The binder covers a helical surface of a four-helix bundle protein from the Patescibacteria group, where exposed hydrophobic side chains lie among acidic and basic ones. All structures and binding effects described here come from computation, and none has been measured.

Target sequence: MAESYKNLKIWNDSINLTVDIYSLTKKFPKDEIFGTVSQLRRAVVSISSNIAEGSSRPSKKDYTRFIDISIGSLHEVENLLEITYKLEYISKNDYVKLMGDIQKLGVSIGGFRKYLMKP

The starting design is a 77-residue minibinder: MTVLEKQLPQSKARMAEDPSPSNRAHVRGRIAFIRYEIALAREYLETEPDASEEKRARARRFIARQERAIREYEALL

Modelled complex:
């Protein structure tokens, strides 16, 4: 049962998003280390962390609780990307790409949640 | 409430429900991440001598908040 979550597309996509967010935030103003950089990195890591942690739980109902945390964290990443785009920390090309990746991941996590909720 | 503000209550709830080795390792991972963030903020204070007092004060408040969070996480172990 260990590592079964590594076969999930949602986990792999969340890892790729995390790498992209870490690369993106390296370009932010240095004083954002204790601001938007910290917030973005914590939020994006939380997505994959909760997908992985939920997989160790004994029931699909328990897993769903962790998936809901991942969904909330994805919404926080989306909100912070909007803010940092309006602050002009990220290019339009990066913003468009990442927002697309976030929307696709959100659909995928939602689908996985529905699967877990089936009788 | 931000992801940061939610993580400690979530970790407390998980540890109260199940203090397994896996959940303890998760708590230790959060502590390590917070220590890394503190190190970055301290480096900012050391390497940006021209930073405004407002920015320096923000960095110090961040460090203090993160140190309090570490103490809370450590109490779970």
């Amino acid at each position: 049962m260990a590592e079964s979550y590594k076969n999930l597309k949602i986990w792999n996509d969340s890892i790729n998003l995390t790498v992209d967010i870490y690369s993106l935030t390296k370009k932010f103003p240095k004083d954002e280390i204790f601001g938007t950089v910290s917030q973005l990195r914590r939020a994006v890591v939380s997505i994959s962390s909760n997908i992985a942690e939920g997989s160790s739980r004994p029931s699909k109902k328990d897993y769903t609780r962790f998936i809901d945390i991942s969904i909330g964290s994805l919404h926080e990443v989306e909100n912070l990307l909007e803010i940092t785009y309006k602050l002009e920390y990220i290019s339009k090309n990066d913003y468009v790409k990442l927002m697309g990746d976030i929307q696709k991941l959100g659909v995928s996590i939602g689908g996985f949640r529905k699967y877990l909720m089936k009788p | 409430m931000t992801v940061l503000e939610k993580q400690l209550p979530q970790s407390k709830a998980r540890m109260a429900e199940d203090p397994s080795p896996s959940n303890r390792a998760h708590v230790r991972g959060r502590i390590a991440f917070i220590r890394y963030e503190i190190a970055l903020a301290r480096e900012y204070l050391e390497t940006e001598p021209d930073a405004s007092e407002e920015k320096r004060a923000r960095a110090r408040r961040f460090i203090a908040r993160q140190e309090r969070a570490i103490r809370e996480y450590e109490a779970l172990l």

The covered surface runs from the target's Lys30, Asp31, Ile33 and Phe34, past Ser38, Arg41 and Arg42, to Glu53 and Phe66. Each candidate makes one change to the template, meaning the best design so far.

## Candidate 1: V3L

Of the template and the V3L variant, the template is predicted to bind better. Val3, in the binder's first helix, lightly brushes the target's Ser46, Ser73 and Glu76. The longer leucine cannot be placed reliably, so there are no new contacts to explain the loss.

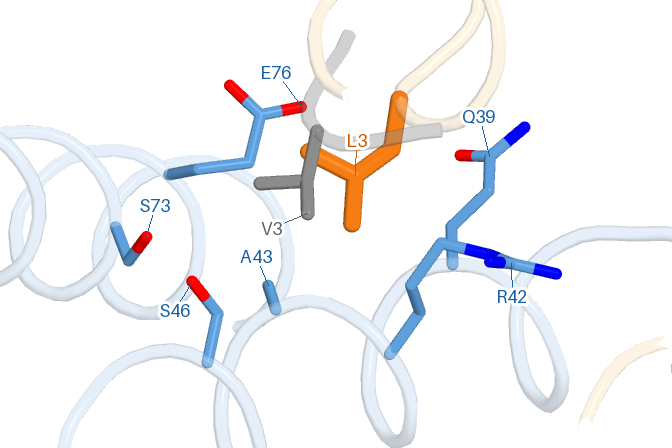
V3L near the target's Ser46, Ser73 and Glu76, with the old side chain gray, the new one orange and target residues blue. Dashes in these pictures mark polar contacts in a single prediction; the text goes by what most predictions agree on, which may be fewer bonds.

## Candidate 2: I34N

With I34N, predicted affinity goes up. Ile34, in the binder's second helix, only grazes the target's Arg42, whereas asparagine hydrogen-bonds to it. Binder Gln7 also packs against that arginine, though binder Arg14 loses a hydrogen bond to target Asn50. An amide probably suits the charged neighbor better than a hydrocarbon does. I34N enters the template.

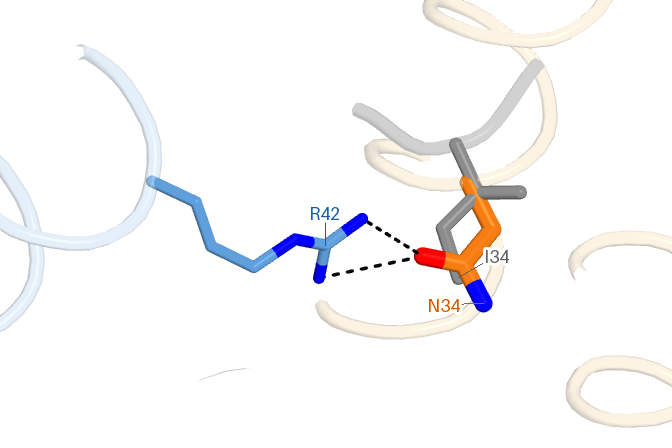
I34N beside the target's Arg42.

## Candidate 3: Y44W

We can read Y44W as a loss for predicted binding. Either ring at this second-helix position packs against the target's Lys30, Asp31 and Phe34, but with tryptophan, binder Arg58 loses its salt bridge to Asp31. The larger ring may disturb that nearby pair.

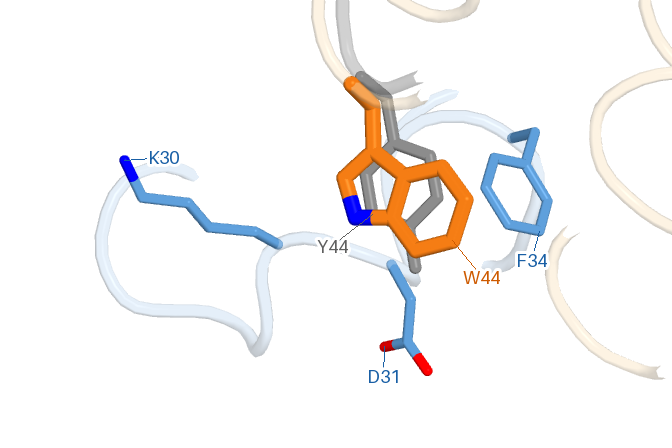
Y44W with the target's Lys30, Asp31 and Phe34.

## Candidate 4: Q66R

Modelled against the target, Q66R shows a loss in affinity. Gln66, in the binder's third helix, has little contact with target Arg42. Arginine hydrogen-bonds to target Ser38 but brings positive charge close to Arg42. Contacts shift elsewhere too, including new salt bridges, yet repulsion plausibly outweighs the gains.

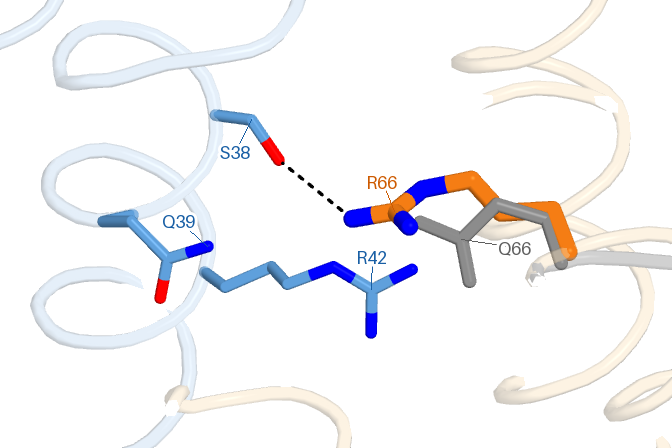
Q66R near the target's Ser38, Gln39 and Arg42.

## Candidate 5: H26M

Between the template and H26M, the better predicted binder is the variant. His26, in the second helix, scarcely reaches the target's Glu53, while flexible methionine packs against it. Binder Arg14 stops packing on Glu53 but regains its hydrogen bond to target Asn50, and binder Asp18 pairs with target Arg57. Any of these shifts could contribute. H26M is carried forward.

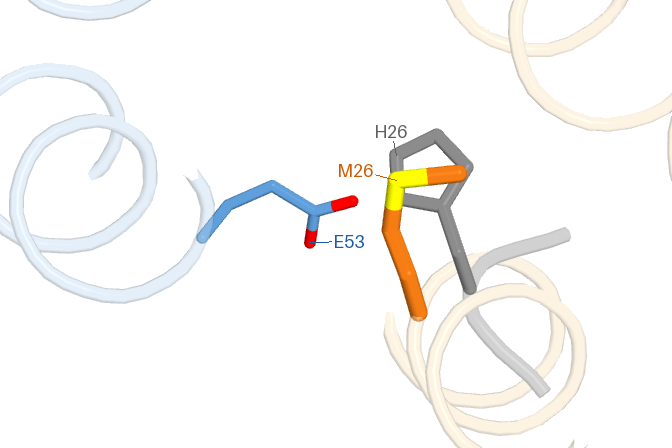
H26M beside the target's Glu53.

## Candidate 6: Y44W

Y44W, now on the template containing Met26, sends predicted affinity sharply down. Tryptophan again keeps tyrosine's packing on the target's Lys30, Asp31 and Phe34, and again the bridge from binder Arg58 to Asp31 disappears. The repetition supports that explanation, although the contacts do not show why this loss is larger.

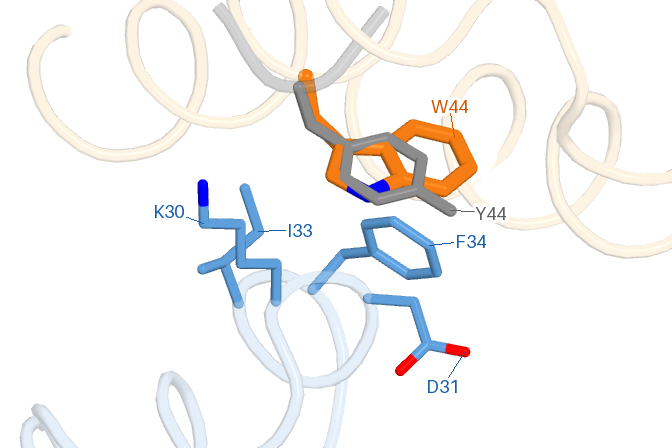
Y44W with the target's Lys30, Asp31, Ile33 and Phe34.

## Candidate 7: T2S

As far as the prediction goes, T2S is a non-event for binding. Threonine and serine alike only skim the target's Glu76 from the binder's N-terminal loop, so the lost methyl group seems to matter little. A salt bridge appears between binder Glu17 and target Arg65 without evident benefit, and the template keeps Thr2.

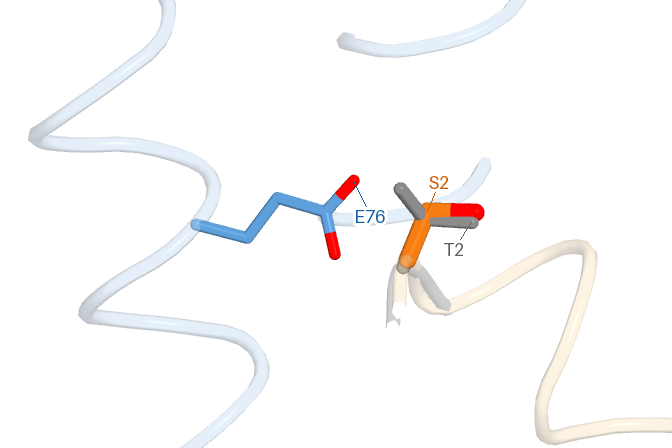
T2S near the target's Glu76.

## Candidate 8: N34Y

The N34Y variant shows a large loss in computed affinity. Tyrosine packs against the target's Arg42 but gives up asparagine's hydrogen bond. Binder Gln7 loses its own hydrogen bond and packing with Arg42, and binder Arg14 lets go of target Asn50. Taken with the isoleucine result, this suggests that position 34 needs a compact polar group.

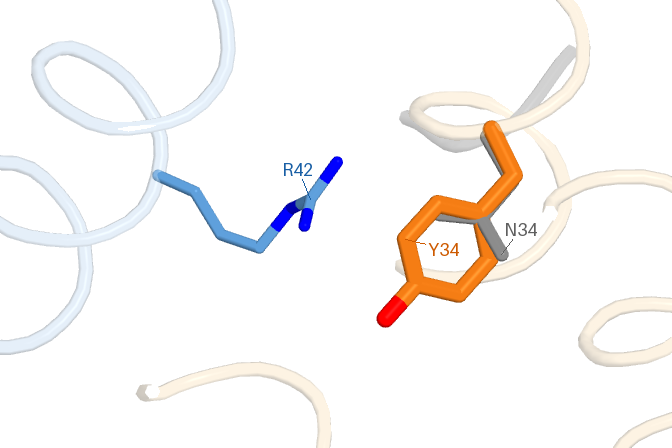
N34Y beside the target's Arg42.

## Candidate 9: E48K

Set against E48K, the template is by far the better predicted binder. Glu48, in the loop between the binder's second and third helices, forms a salt bridge with the target's Lys30. Lysine still packs there, but the attraction between opposite charges is gone, which is the likely cost.

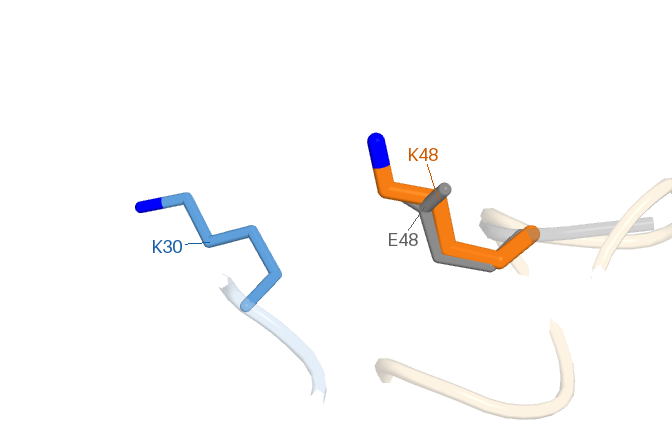
E48K beside the target's Lys30.

## Candidate 10: F62H

Predicted affinity falls with F62H. Phe62, in the binder's third helix, packs against the target's Phe34 and Ser38, and the smaller, more polar histidine keeps only Phe34. Binder Glu37 also loses its salt bridge to target Arg42, although binder Gln66 gains a hydrogen bond there. The hydrophobic phenyl ring appears to fit this spot better.

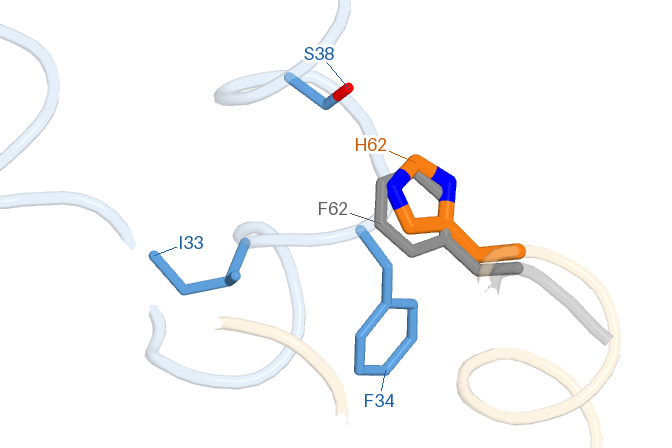
F62H with the target's Ile33, Phe34 and Ser38.

## Candidate 11: E48V

We can count E48V as a heavy loss for predicted binding. Valine gives up the salt bridge to target Lys30 and makes no stable contact of its own. Farther away, binder Val3 loses its hold on target Ser73 and Glu76, while binder Lys6 pairs with Glu76. Since a neutral residue fares badly here, as a positive one does, the negative charge itself probably matters.

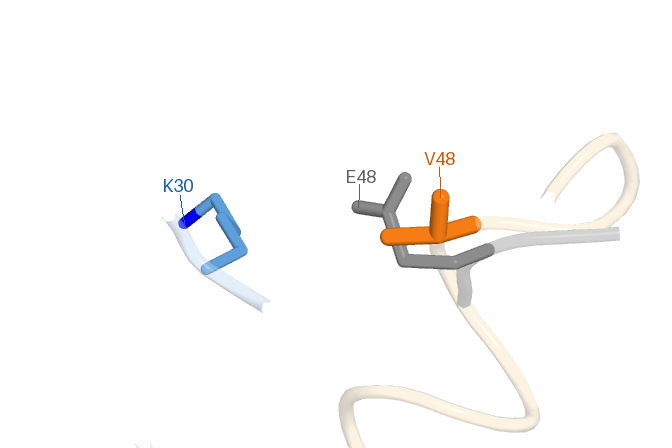
E48V near the target's Lys30.

## Candidate 12: F33W

Evaluated against the target, F33W gives a gain in predicted affinity. In the template, second-helix Phe33 packs on the target's Arg42, and tryptophan extends that packing to Arg41 and Val45. Broad aromatic rings lie well against arginine side chains. The wider coverage apparently outweighs contacts lost by the binder's Gln7, Arg14 and Asp18, and F33W joins the template.

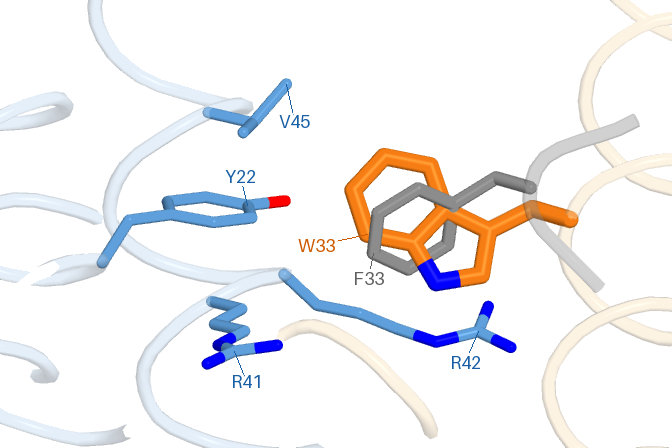
F33W with the target's Tyr22, Arg41, Arg42 and Val45.

## Candidate 13: E37S

Comparing E37S with the template, the prediction strongly favors the template. Glu37, in the binder's second helix, hydrogen-bonds to the target's Ser38 and forms a salt bridge with Arg42. Serine, short and uncharged, manages only a faint contact with Ser38. Binder Asp18 regains its bridge to target Arg57, but this seems a poor exchange for those central interactions.

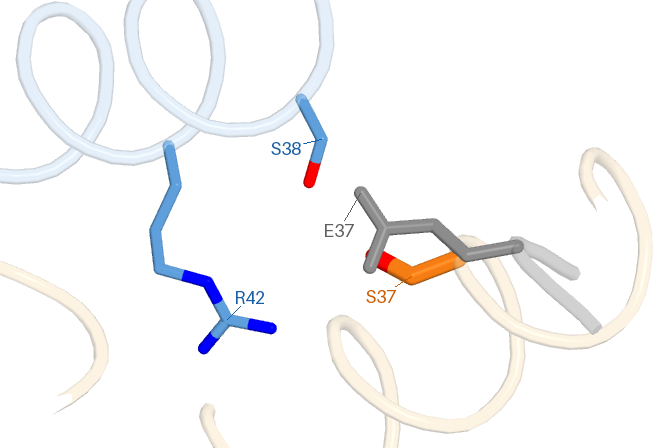
E37S near the target's Ser38 and Arg42.

## Candidate 14: R58M

Under R58M, modelled affinity goes down. Arg58, in the binder's third helix, both packs on the target's Phe34 and forms a salt bridge with Asp31. Methionine preserves only the packing. Binder Lys55 takes up a bridge to Asp31, apparently without making up the difference.

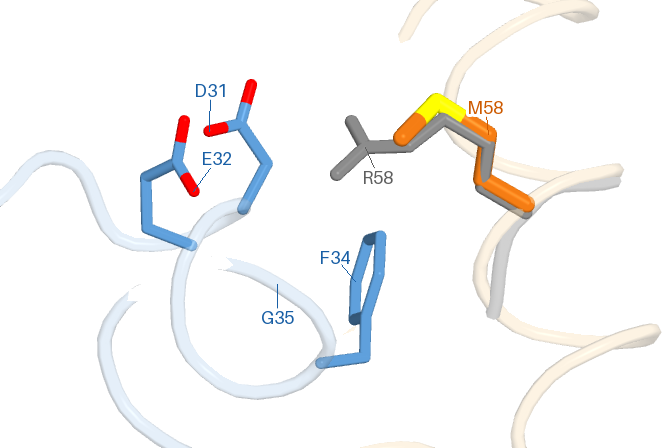
R58M with the target's Asp31, Glu32, Phe34 and Gly35.

## Candidate 15: L4G

We can take L4G as a gain for predicted binding. Leu4, in the first helix, packs against the target's Arg42. Glycine hardly meets it, and binder Val3 loses its packing there as well. Removing leucine might relieve crowding around the arginine, but the contacts do not explain the improvement. L4G becomes part of the template.

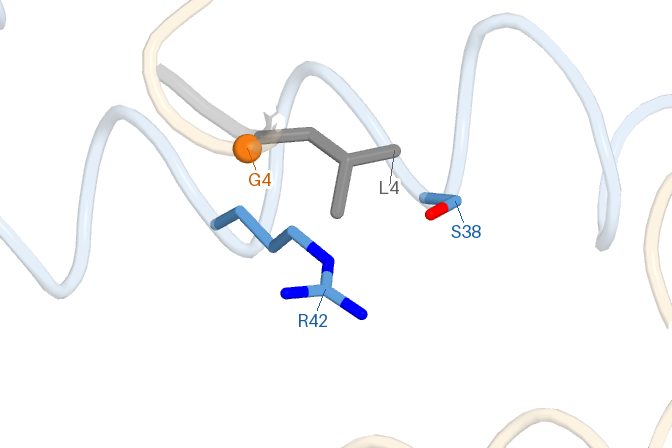
L4G near the target's Ser38 and Arg42.

## Candidate 16: Q66E

The Q66E variant shows essentially no change in computed affinity. Glutamate turns glutamine's marginal contact with target Arg42 into a salt bridge. That arginine already pairs with binder Glu37, so another acid may add little. Position 66 thus seems to tolerate negative charge better than positive, and Gln66 stays.

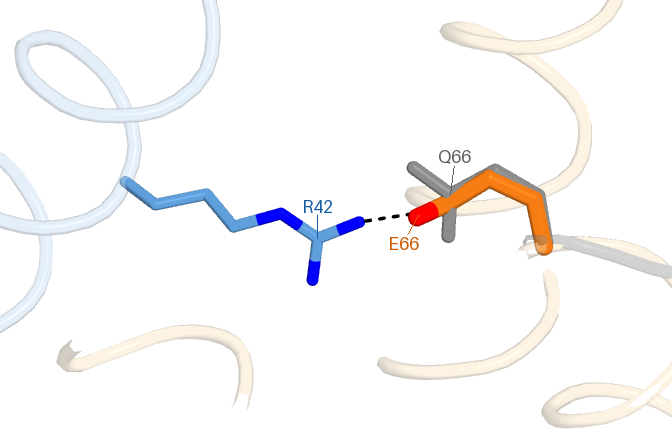
Q66E beside the target's Arg42.

## Candidate 17: K55E

Of the template and K55E, the template is expected to bind better. Lys55, in the binder's third helix, packs against the target's Asp31. Glutamate keeps that contact but places one carboxylate near another, and repulsion probably accounts for the loss.

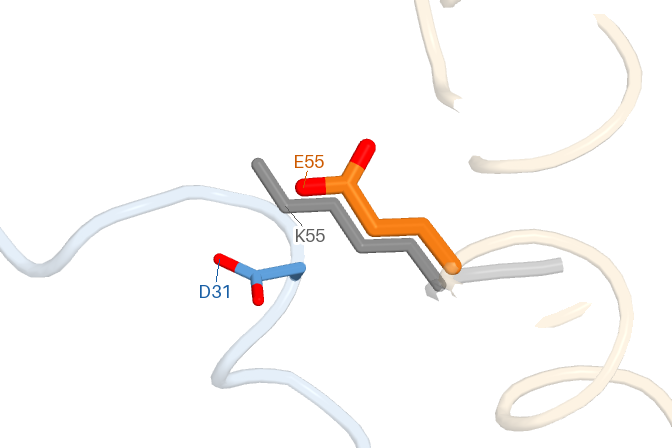
K55E beside the target's Asp31.

## The final design

The best design overall carries L4G, H26M, F33W and I34N. It is predicted to bind far better than the starting design, and its interface is modelled with confidence.

Final sequence: MTVGEKQLPQSKARMAEDPSPSNRAMVRGRIAWNRYEIALAREYLETEPDASEEKRARARRFIARQERAIREYEALL

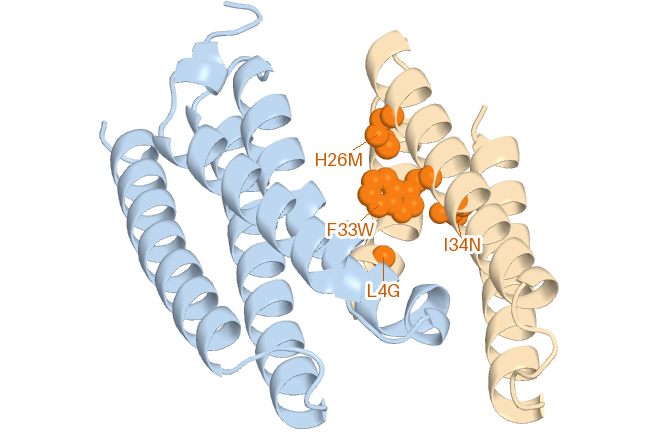
The whole final complex, with the target pale blue, the binder pale orange and side chains that differ from the start shown as orange spheres.

## What this target wants

Around the target's Arg42, the predictions favor aromatic packing combined with well-placed polar partners. Binder Trp33 covers Arg41, Arg42 and Val45, Asn34 and Gln7 supply hydrogen bonds, and Glu37 links Arg42 with Ser38. Glycine is preferred to leucine at binder position 4, and methionine to histidine at 26, though the reasons are less clear.

Around the target's Phe34, they favor a hydrophobic cover from binder Tyr44, Ala59 and Phe62, with Leu40 on neighboring target Ile33. Complementary charges edge this patch: binder Glu48 faces Lys30, while Arg58 and Lys55 face Asp31. Elsewhere, binder Val3 rests on target Ala43, Ser73 and Glu76, and binder Arg14 meets Glu53 and Phe66.

The predictions disfavor removing the charge at binder positions 37, 48 or 58, and placing like charges together through 48, 55 or 66. They also disfavor histidine at 62 and larger side chains at 3, 34 and 44. Extra bulk is favored at 33, where it reaches more of the target's surface.